# Side-chain swaps in a nanobody against a STAS domain protein

The target is a STAS domain-containing protein from Vibrionaceae, possibly a single domain of it. Its site is a largely helical surface with an adjoining loop.

Target sequence: MGFSLGEQLDITQVMDLKDRLQAELEQSDSLLIDGSEVSRVDAPGLQLLLTARNLCNNQSIGWKWEGASGELVGAAKTLGLIEPLGLVDFAE

Starting nanobody (VHH): QLQLVESGGGLVQAGGSLRLSCTASGSSDMLGWFRQGPGKEREFVAVIDVSSGTTYYVDSVKGRFTISRDNAKNTLYLQMNSLKSEDTAVYYCAAIVLRTIFNDYWGKGTRVTVSS

The two are predicted to dock like this:
């Protein structure tokens, strides 16, 4: 099982998500992301993911999705973030 | 780096009003308020986007609480009207930086007690 985004990828959780990302990236050279349970998502949540993706790219840390919910993919598509977040395989 | 100082907490009767203030030094993407009631986890209350002025509120405070910011003073406000006993909590000012995953910025909190 990978790094779960939980059900809420939004402003209410971004501070906790930052803490969890820091802990994960300190212990791993890759991030396997499970977004399959995401039911609420907003622009701040997606912006934080983009920030994390950029950090991973700059430090050659792996960035791979294990799963992505329709809500996550739909929000990313609406904001033009499918390719920047590495979600092409989920977005047909 | 980023320092947050809350003020304005106190004891207030149900139905009353209170205004919280937070002075913030430094830059952030969003400024907001979270609260922690007795025996509960910290929960989101309200946030304002620094550049756009867009505000977000948890449903339980919509119409009663207003978040605002004085850009010249870097001061964040939370106007709390029609207070209820369930609003009793320690209120924390927070600065949310979305350009990095490394910065956590919280104040020390100010207590609000709503008596019935």
């Amino acid at each position: 099982m990978g790094f779960s985004l939980g059900e809420q990828l939004d402003i209410t959780q971004v501070m906790d998500l930052k803490d969890r990302l820091q802990a994960e990236l300190e212990q791993s050279d890759s991030l396997l992301i499970d977004g399959s349970e995401v039911s609420r998502v907003d622009a701040p949540g997606l912006q934080l993911l983009l920030t994390a993706r950029n950090l991973c790219n700059n430090q050659s840390i792996g960035w791979k999705w294990e799963g992505a919910s329709g809500e996550l993919v739909g929000a990313a598509k609406t904001l033009g973030l499918i390719e920047p977040l590495g979600l092409v395989d989920f977005a047909e | 780096q980023l320092q947050l100082v809350e003020s304005g907490g106190g004891l207030v009767q149900a139905g009353g009003s209170l205004r919280l203030s937070c002075t913030a030094s430094g830059s952030s993407d969003m400024l907001g308020w979270f609260r922690q009631g007795p025996g509960k986890e910290r929960e989101f209350v309200a946030v304002i986007d620094v550049s756009s002025g867009t505000t977000y509120y948890v449903d339980s405070v919509k119409g009663r609480f207003t978040i605002s910011r004085d850009n010249a003073k870097n001061t964040l406000y939370l106007q709390m009207n029609s207070l209820k006993s369930e609003d009793t909590a320690v209120y924390y000012c927070a600065a949310i930086v979305l350009r990095t995953i490394f910065n956590d910025y919280w104040g020390k909190g100010t207590r609000v007690t709503v008596s019935s």

The target's helices present Met15, Lys18, Leu21, Gln22, Pro44, Gln47, Leu48, Thr51, Ala52 and Leu55, while the loop adds Ile11 and Thr12. All swaps are in the binder, and numbering is sequential along each chain, following no antibody scheme. Every structure and every verdict on binding comes from computation, not measurement.

## 1. Ile96→Met and Thr100→Met

This pair is predicted to be very harmful. Binder Ile96 originally rests against target Met15, and the backbone of binder Thr100 hydrogen-bonds to target Lys18. With two longer methionines, the candidate has no reliable placement, and neither swap can be singled out.

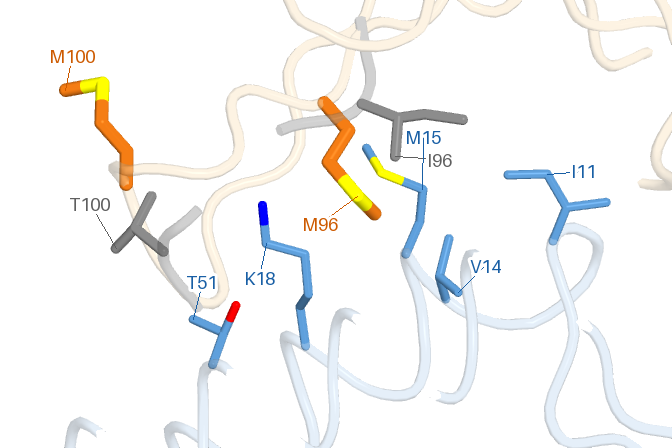
Ile96→Met and Thr100→Met on the earlier pose near target Met15 and Lys18, with old side chains gray, new ones orange and target residues blue. In every panel, a dashed line is a polar contact in that particular model; the text follows the consensus of the predictions, so the two can differ.

## 2. Phe102→Ala

The swap is predicted to be harmless, leaving the running best unchanged. Phenylalanine lies against target Gln22 and Leu55, whereas alanine only grazes Lys18 and Gln22. Binder Ile101 loses its backbone hydrogen bond to target Gln22, while binder Ala94 meets target Met15. The ring appears dispensable.

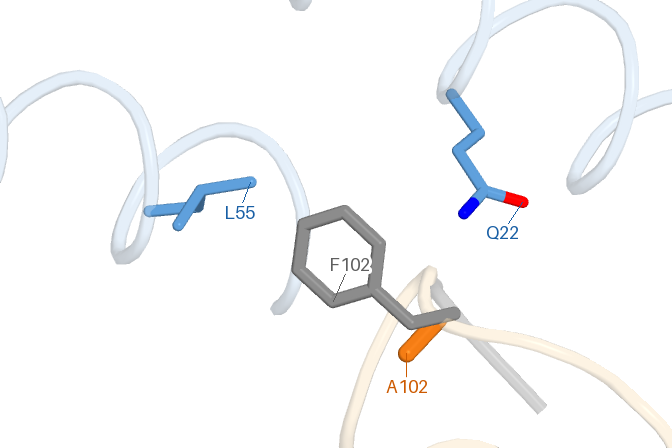
Phe102→Ala beside target Gln22 and Leu55.

## 3. Val47→Glu and Phe102→Ser

Together these swaps are predicted to be severely harmful, and no convincing complex emerges. Binder Val47 normally touches target Ile11. Since the ring at 102 can be spared, a charge beside that nonpolar residue is the likelier problem, though serine is not tested alone.

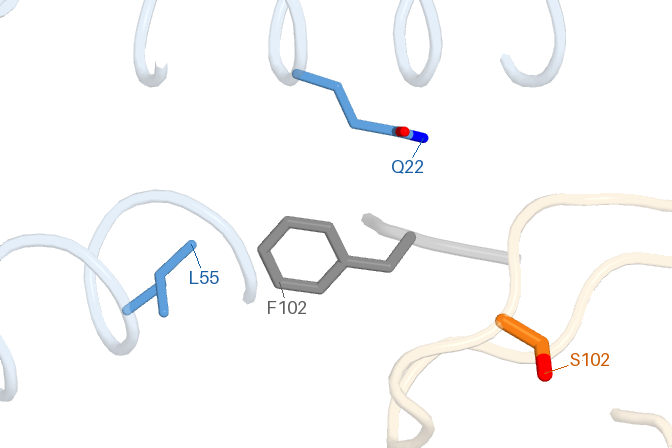
Phe102→Ser on the earlier pose, beside target Gln22 and Leu55.

## 4. Thr100→Asp and Asn103→Lys

This candidate's swaps are predicted to be very harmful. Both original residues meet target Lys18, Thr100 through its backbone and Asn103 only faintly. Two new charges may disturb the binder's loop, but the placement is too uncertain to tell.

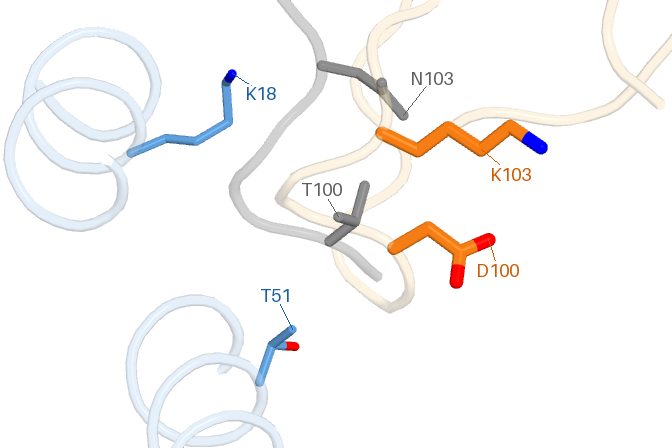
Thr100→Asp and Asn103→Lys near target Lys18 and Thr51.

## 5. Arg99→Asp and Ile101→Leu

The prediction is a harmless change, which is not carried forward. Position 99 merely brushes target Thr51 with either charge. Leucine at 101 keeps target Leu21, Ala52 and Leu55, trading Gln22 for Leu48 and Thr51. This mostly nonpolar patch seems to accept either branched hydrocarbon.

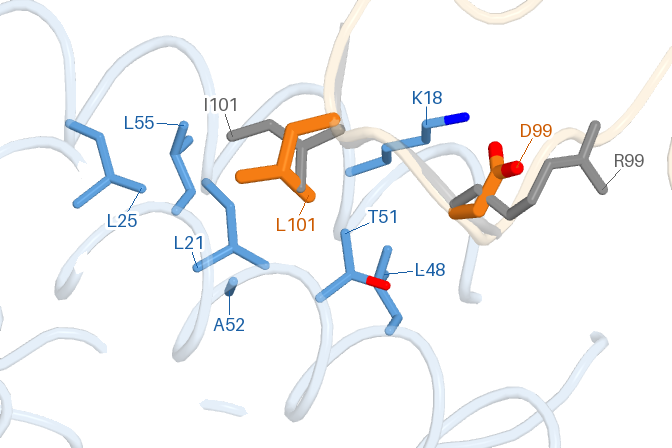
Arg99→Asp and Ile101→Leu among target Leu21, Leu48, Thr51, Ala52 and Leu55.

## 6. Ile101→Tyr and Phe102→Thr

These swaps are predicted to be highly harmful. Both original side chains lean on target Gln22 and Leu55, and the candidate finds no dependable fit. Tyrosine may be too bulky for isoleucine's place, although threonine could contribute.

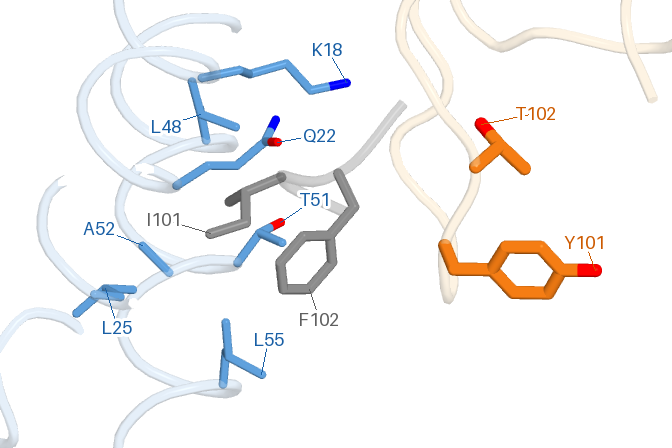
Ile101→Tyr and Phe102→Thr on the earlier pose, near target Gln22, Ala52 and Leu55.

## 7. Val97→Tyr and Asp104→Arg

Predicted to be helpful, this pair gives a new running best. Binder Asp104 sits near the similarly negative target Asp19; arginine instead forms a salt bridge there and hydrogen-bonds to target Gln22. Position 97 keeps its backbone hydrogen bond to target Lys18. Binder Ile101 gains one too, and reaches target Leu48 and Thr51. Charge matching plausibly helps, but tyrosine may share the credit.

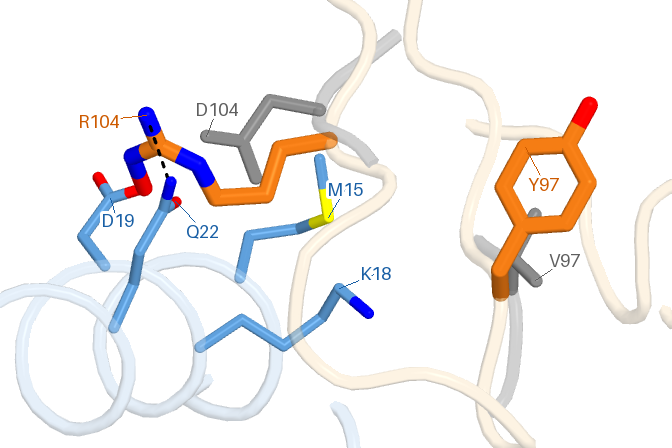
Val97→Tyr and Asp104→Arg near target Met15, Lys18, Asp19 and Gln22.

## 8. Thr100→Asp and Ile101→Leu

The combination is predicted to be very harmful. Both original backbones hydrogen-bond to target Lys18, whereas the candidate cannot be placed reliably. Leucine is tolerated in candidate 5, so suspicion falls on aspartate, though the surrounding sequence differs.

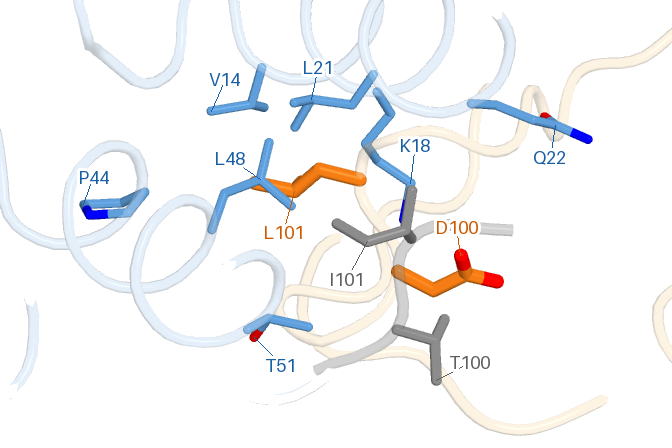
Thr100→Asp and Ile101→Leu on the earlier pose, near target Lys18, Leu21 and Leu48.

## 9. Phe102→Ala

On the current running best, this swap is predicted to be helpful and is kept. Alanine again gives up the ring's packing against target Gln22 and Leu55. Two starting contacts return: binder Met30 with target Pro44, and binder Leu98 with target Gln47. Less bulk may let the binder settle better. Comparison with candidate 2 shows that a swap's effect depends on context.

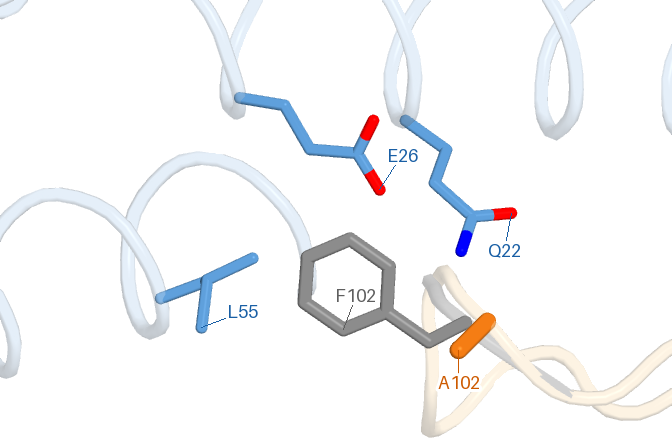
Phe102→Ala beside target Gln22, Glu26 and Leu55.

## 10. Leu98→Arg and Ile101→Asp

The predicted effect is severely harmful, and the binder changes position. Leu98 lies against target Pro44 and Gln47, but arginine meets target Thr12 instead. Aspartate at 101 holds none of isoleucine's contacts. Charged groups probably suit these largely nonpolar surfaces poorly.

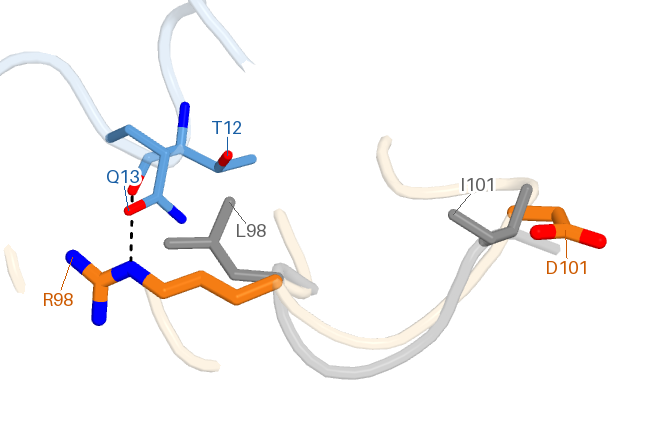
Leu98→Arg and Ile101→Asp with target Thr12 and Gln13, the old binder overlaid on the new pose.

## 11. Val50→Thr and Arg104→Asp

This pair is predicted to be harmful. Position 50 has no lasting target contact in either form. At 104, the salt bridge switches from target Asp19 to Lys18, and binder Thr100 and Ile101 lose their backbone bonds to that lysine, though binder Ala102 gains one. The new bridge may compete with a better arrangement.

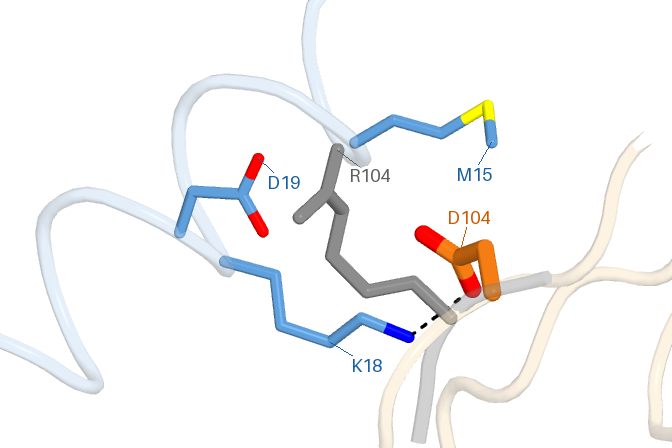
Arg104→Asp near target Met15, Lys18 and Asp19.

## 12. Tyr97→Val

This single reversal is predicted to be very harmful. Position 97 retains its backbone bond to target Lys18, but binder Ile101 and Asn103 lose theirs, and Ile101 leaves target Leu48. Tyrosine therefore matters in its own right, perhaps by bracing the binder's loop.

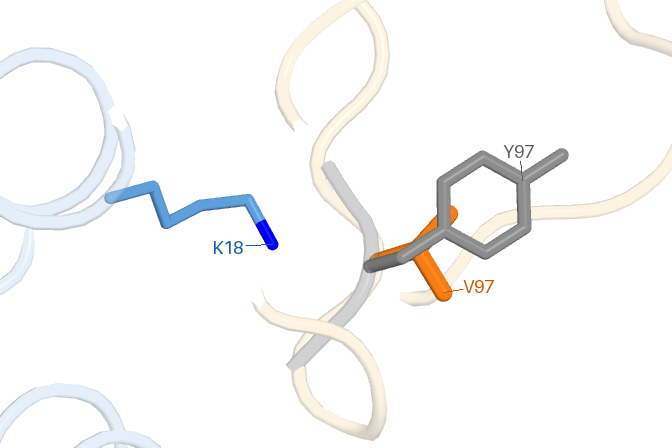
Tyr97→Val beside target Lys18.

## 13. Thr100→Asp and Arg104→Asp

The two aspartates are predicted to be harmful. Asp104 again pairs with target Lys18, while Asp100 only skims target Lys18 and Thr51, without threonine's backbone bond. Binder Ile101 loses target Leu21 and Leu48. The resemblance to candidate 11 suggests that position 104 explains much of the loss.

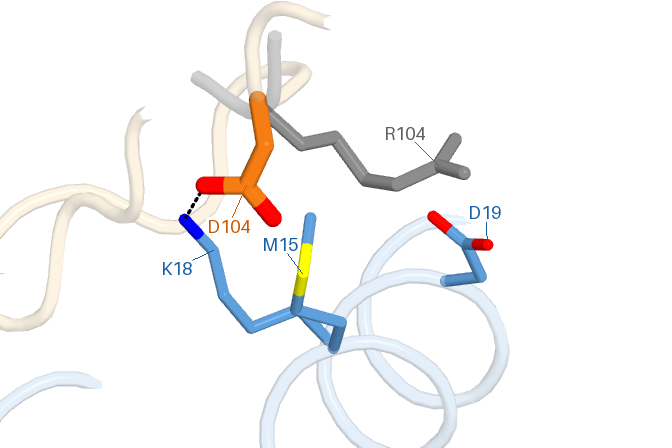
Arg104→Asp with target Met15, Lys18 and Asp19.

## 14. Ile96→Ala and Ile101→Gln

Replacing both isoleucines is predicted to be highly harmful, and no trustworthy complex results. Alanine offers less surface to target Met15, and glutamine brings a polar amide to the target's leucine-rich patch. Either could be responsible.

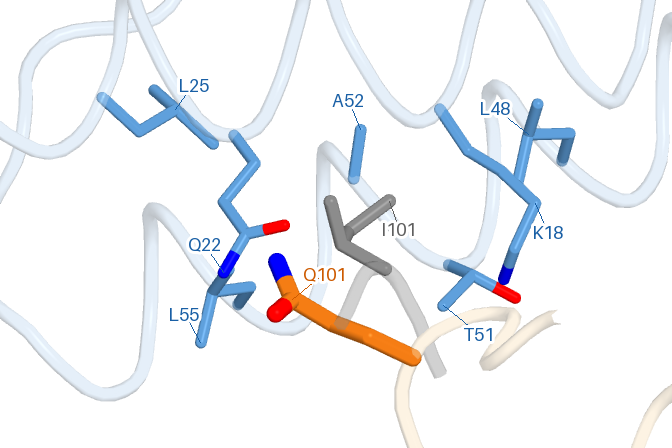
Ile101→Gln on the earlier pose, near target Leu48, Thr51, Ala52 and Leu55.

## 15. Met30→Tyr and Tyr56→Ile

These swaps are predicted to be helpful, and both join the running best. Tyr30 covers target Ile11 and Pro44 as methionine does, while position 56 largely withdraws from Ile11. Binder Ile96 gains contact with target Ile11 as binder Phe44 loses it, and binder Ile101 and Arg104 give up contacts with target Lys18. Repacking around Ile11 may explain the gain, but neither swap is isolated.

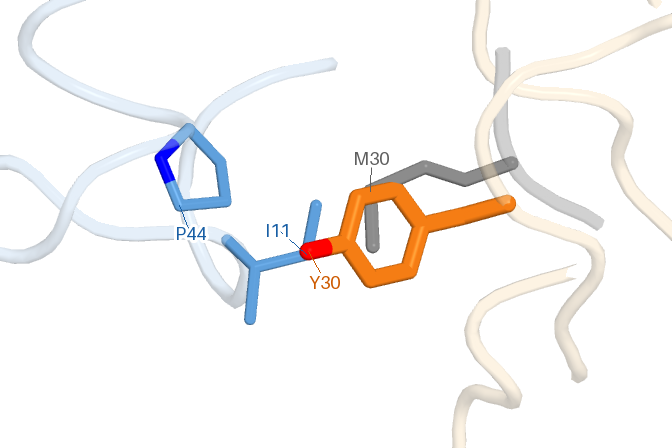
Met30→Tyr beside target Ile11 and Pro44.

## 16. Val47→Leu and Ile96→Ala

The pair is predicted to be very harmful. Both original residues touch target Ile11, and Ile96 also meets target Met15; the candidate has no credible placement. The replacements remain nonpolar, which suggests that size and shape matter here.

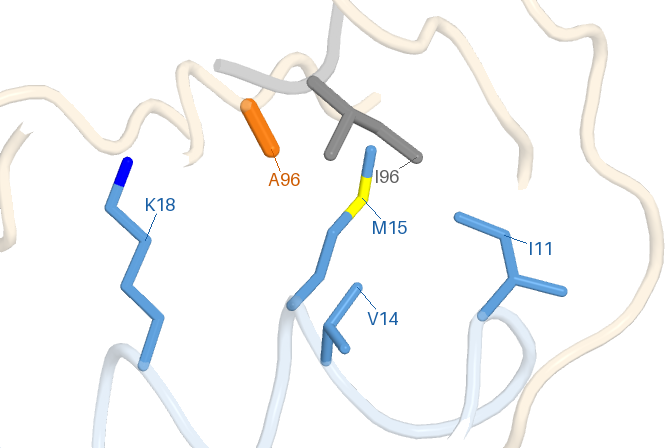
Ile96→Ala near target Ile11, Val14, Met15 and Lys18.

## What this target wants from a binder

Candidate 15 is the best overall, carrying Met30→Tyr, Tyr56→Ile, Val97→Tyr, Phe102→Ala and Asp104→Arg. Its predicted binding is far better than the start's, with moderate confidence in the interface.

Final sequence: QLQLVESGGGLVQAGGSLRLSCTASGSSDYLGWFRQGPGKEREFVAVIDVSSGTTIYVDSVKGRFTISRDNAKNTLYLQMNSLKSEDTAVYYCAAIYLRTIANRYWGKGTRVTVSS

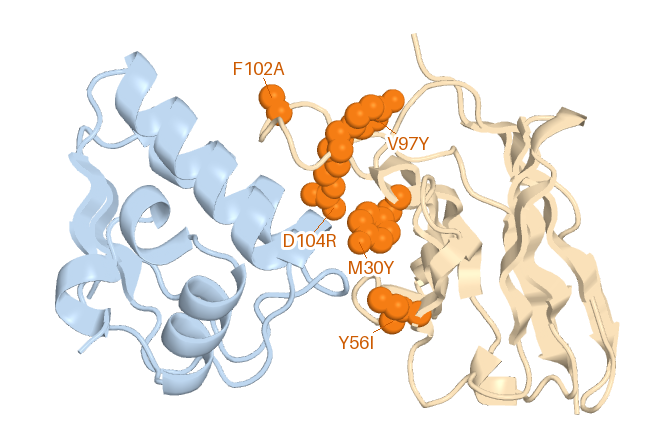
The whole final complex, with the target pale blue, the binder pale orange and side chains differing from the start as orange spheres.

The predictions favor well-fitted nonpolar packing. Binder position 101 suits isoleucine, or probably leucine, against target Leu21, Leu48, Ala52 and Leu55, while binder Leu98 covers target Pro44 and Gln47. The aromatic and branched binder residues Tyr30, Phe34, Val47, Ile96 and Trp106 surround target Ile11 and Met15.

They also favor meeting target Lys18 with the binder's backbone at 97 and 100, alongside tyrosine at 97 and a small alanine at 102. Arginine appears preferable to aspartate at 104, although it is never changed alone and its salt bridge to target Asp19 is not among the final contacts.

The changes to avoid, all inferred from paired swaps, are charges at binder positions 47 and 98, aspartate at 100 or 104, alanine or methionine at 96, and polar or bulky aromatic side chains at 101.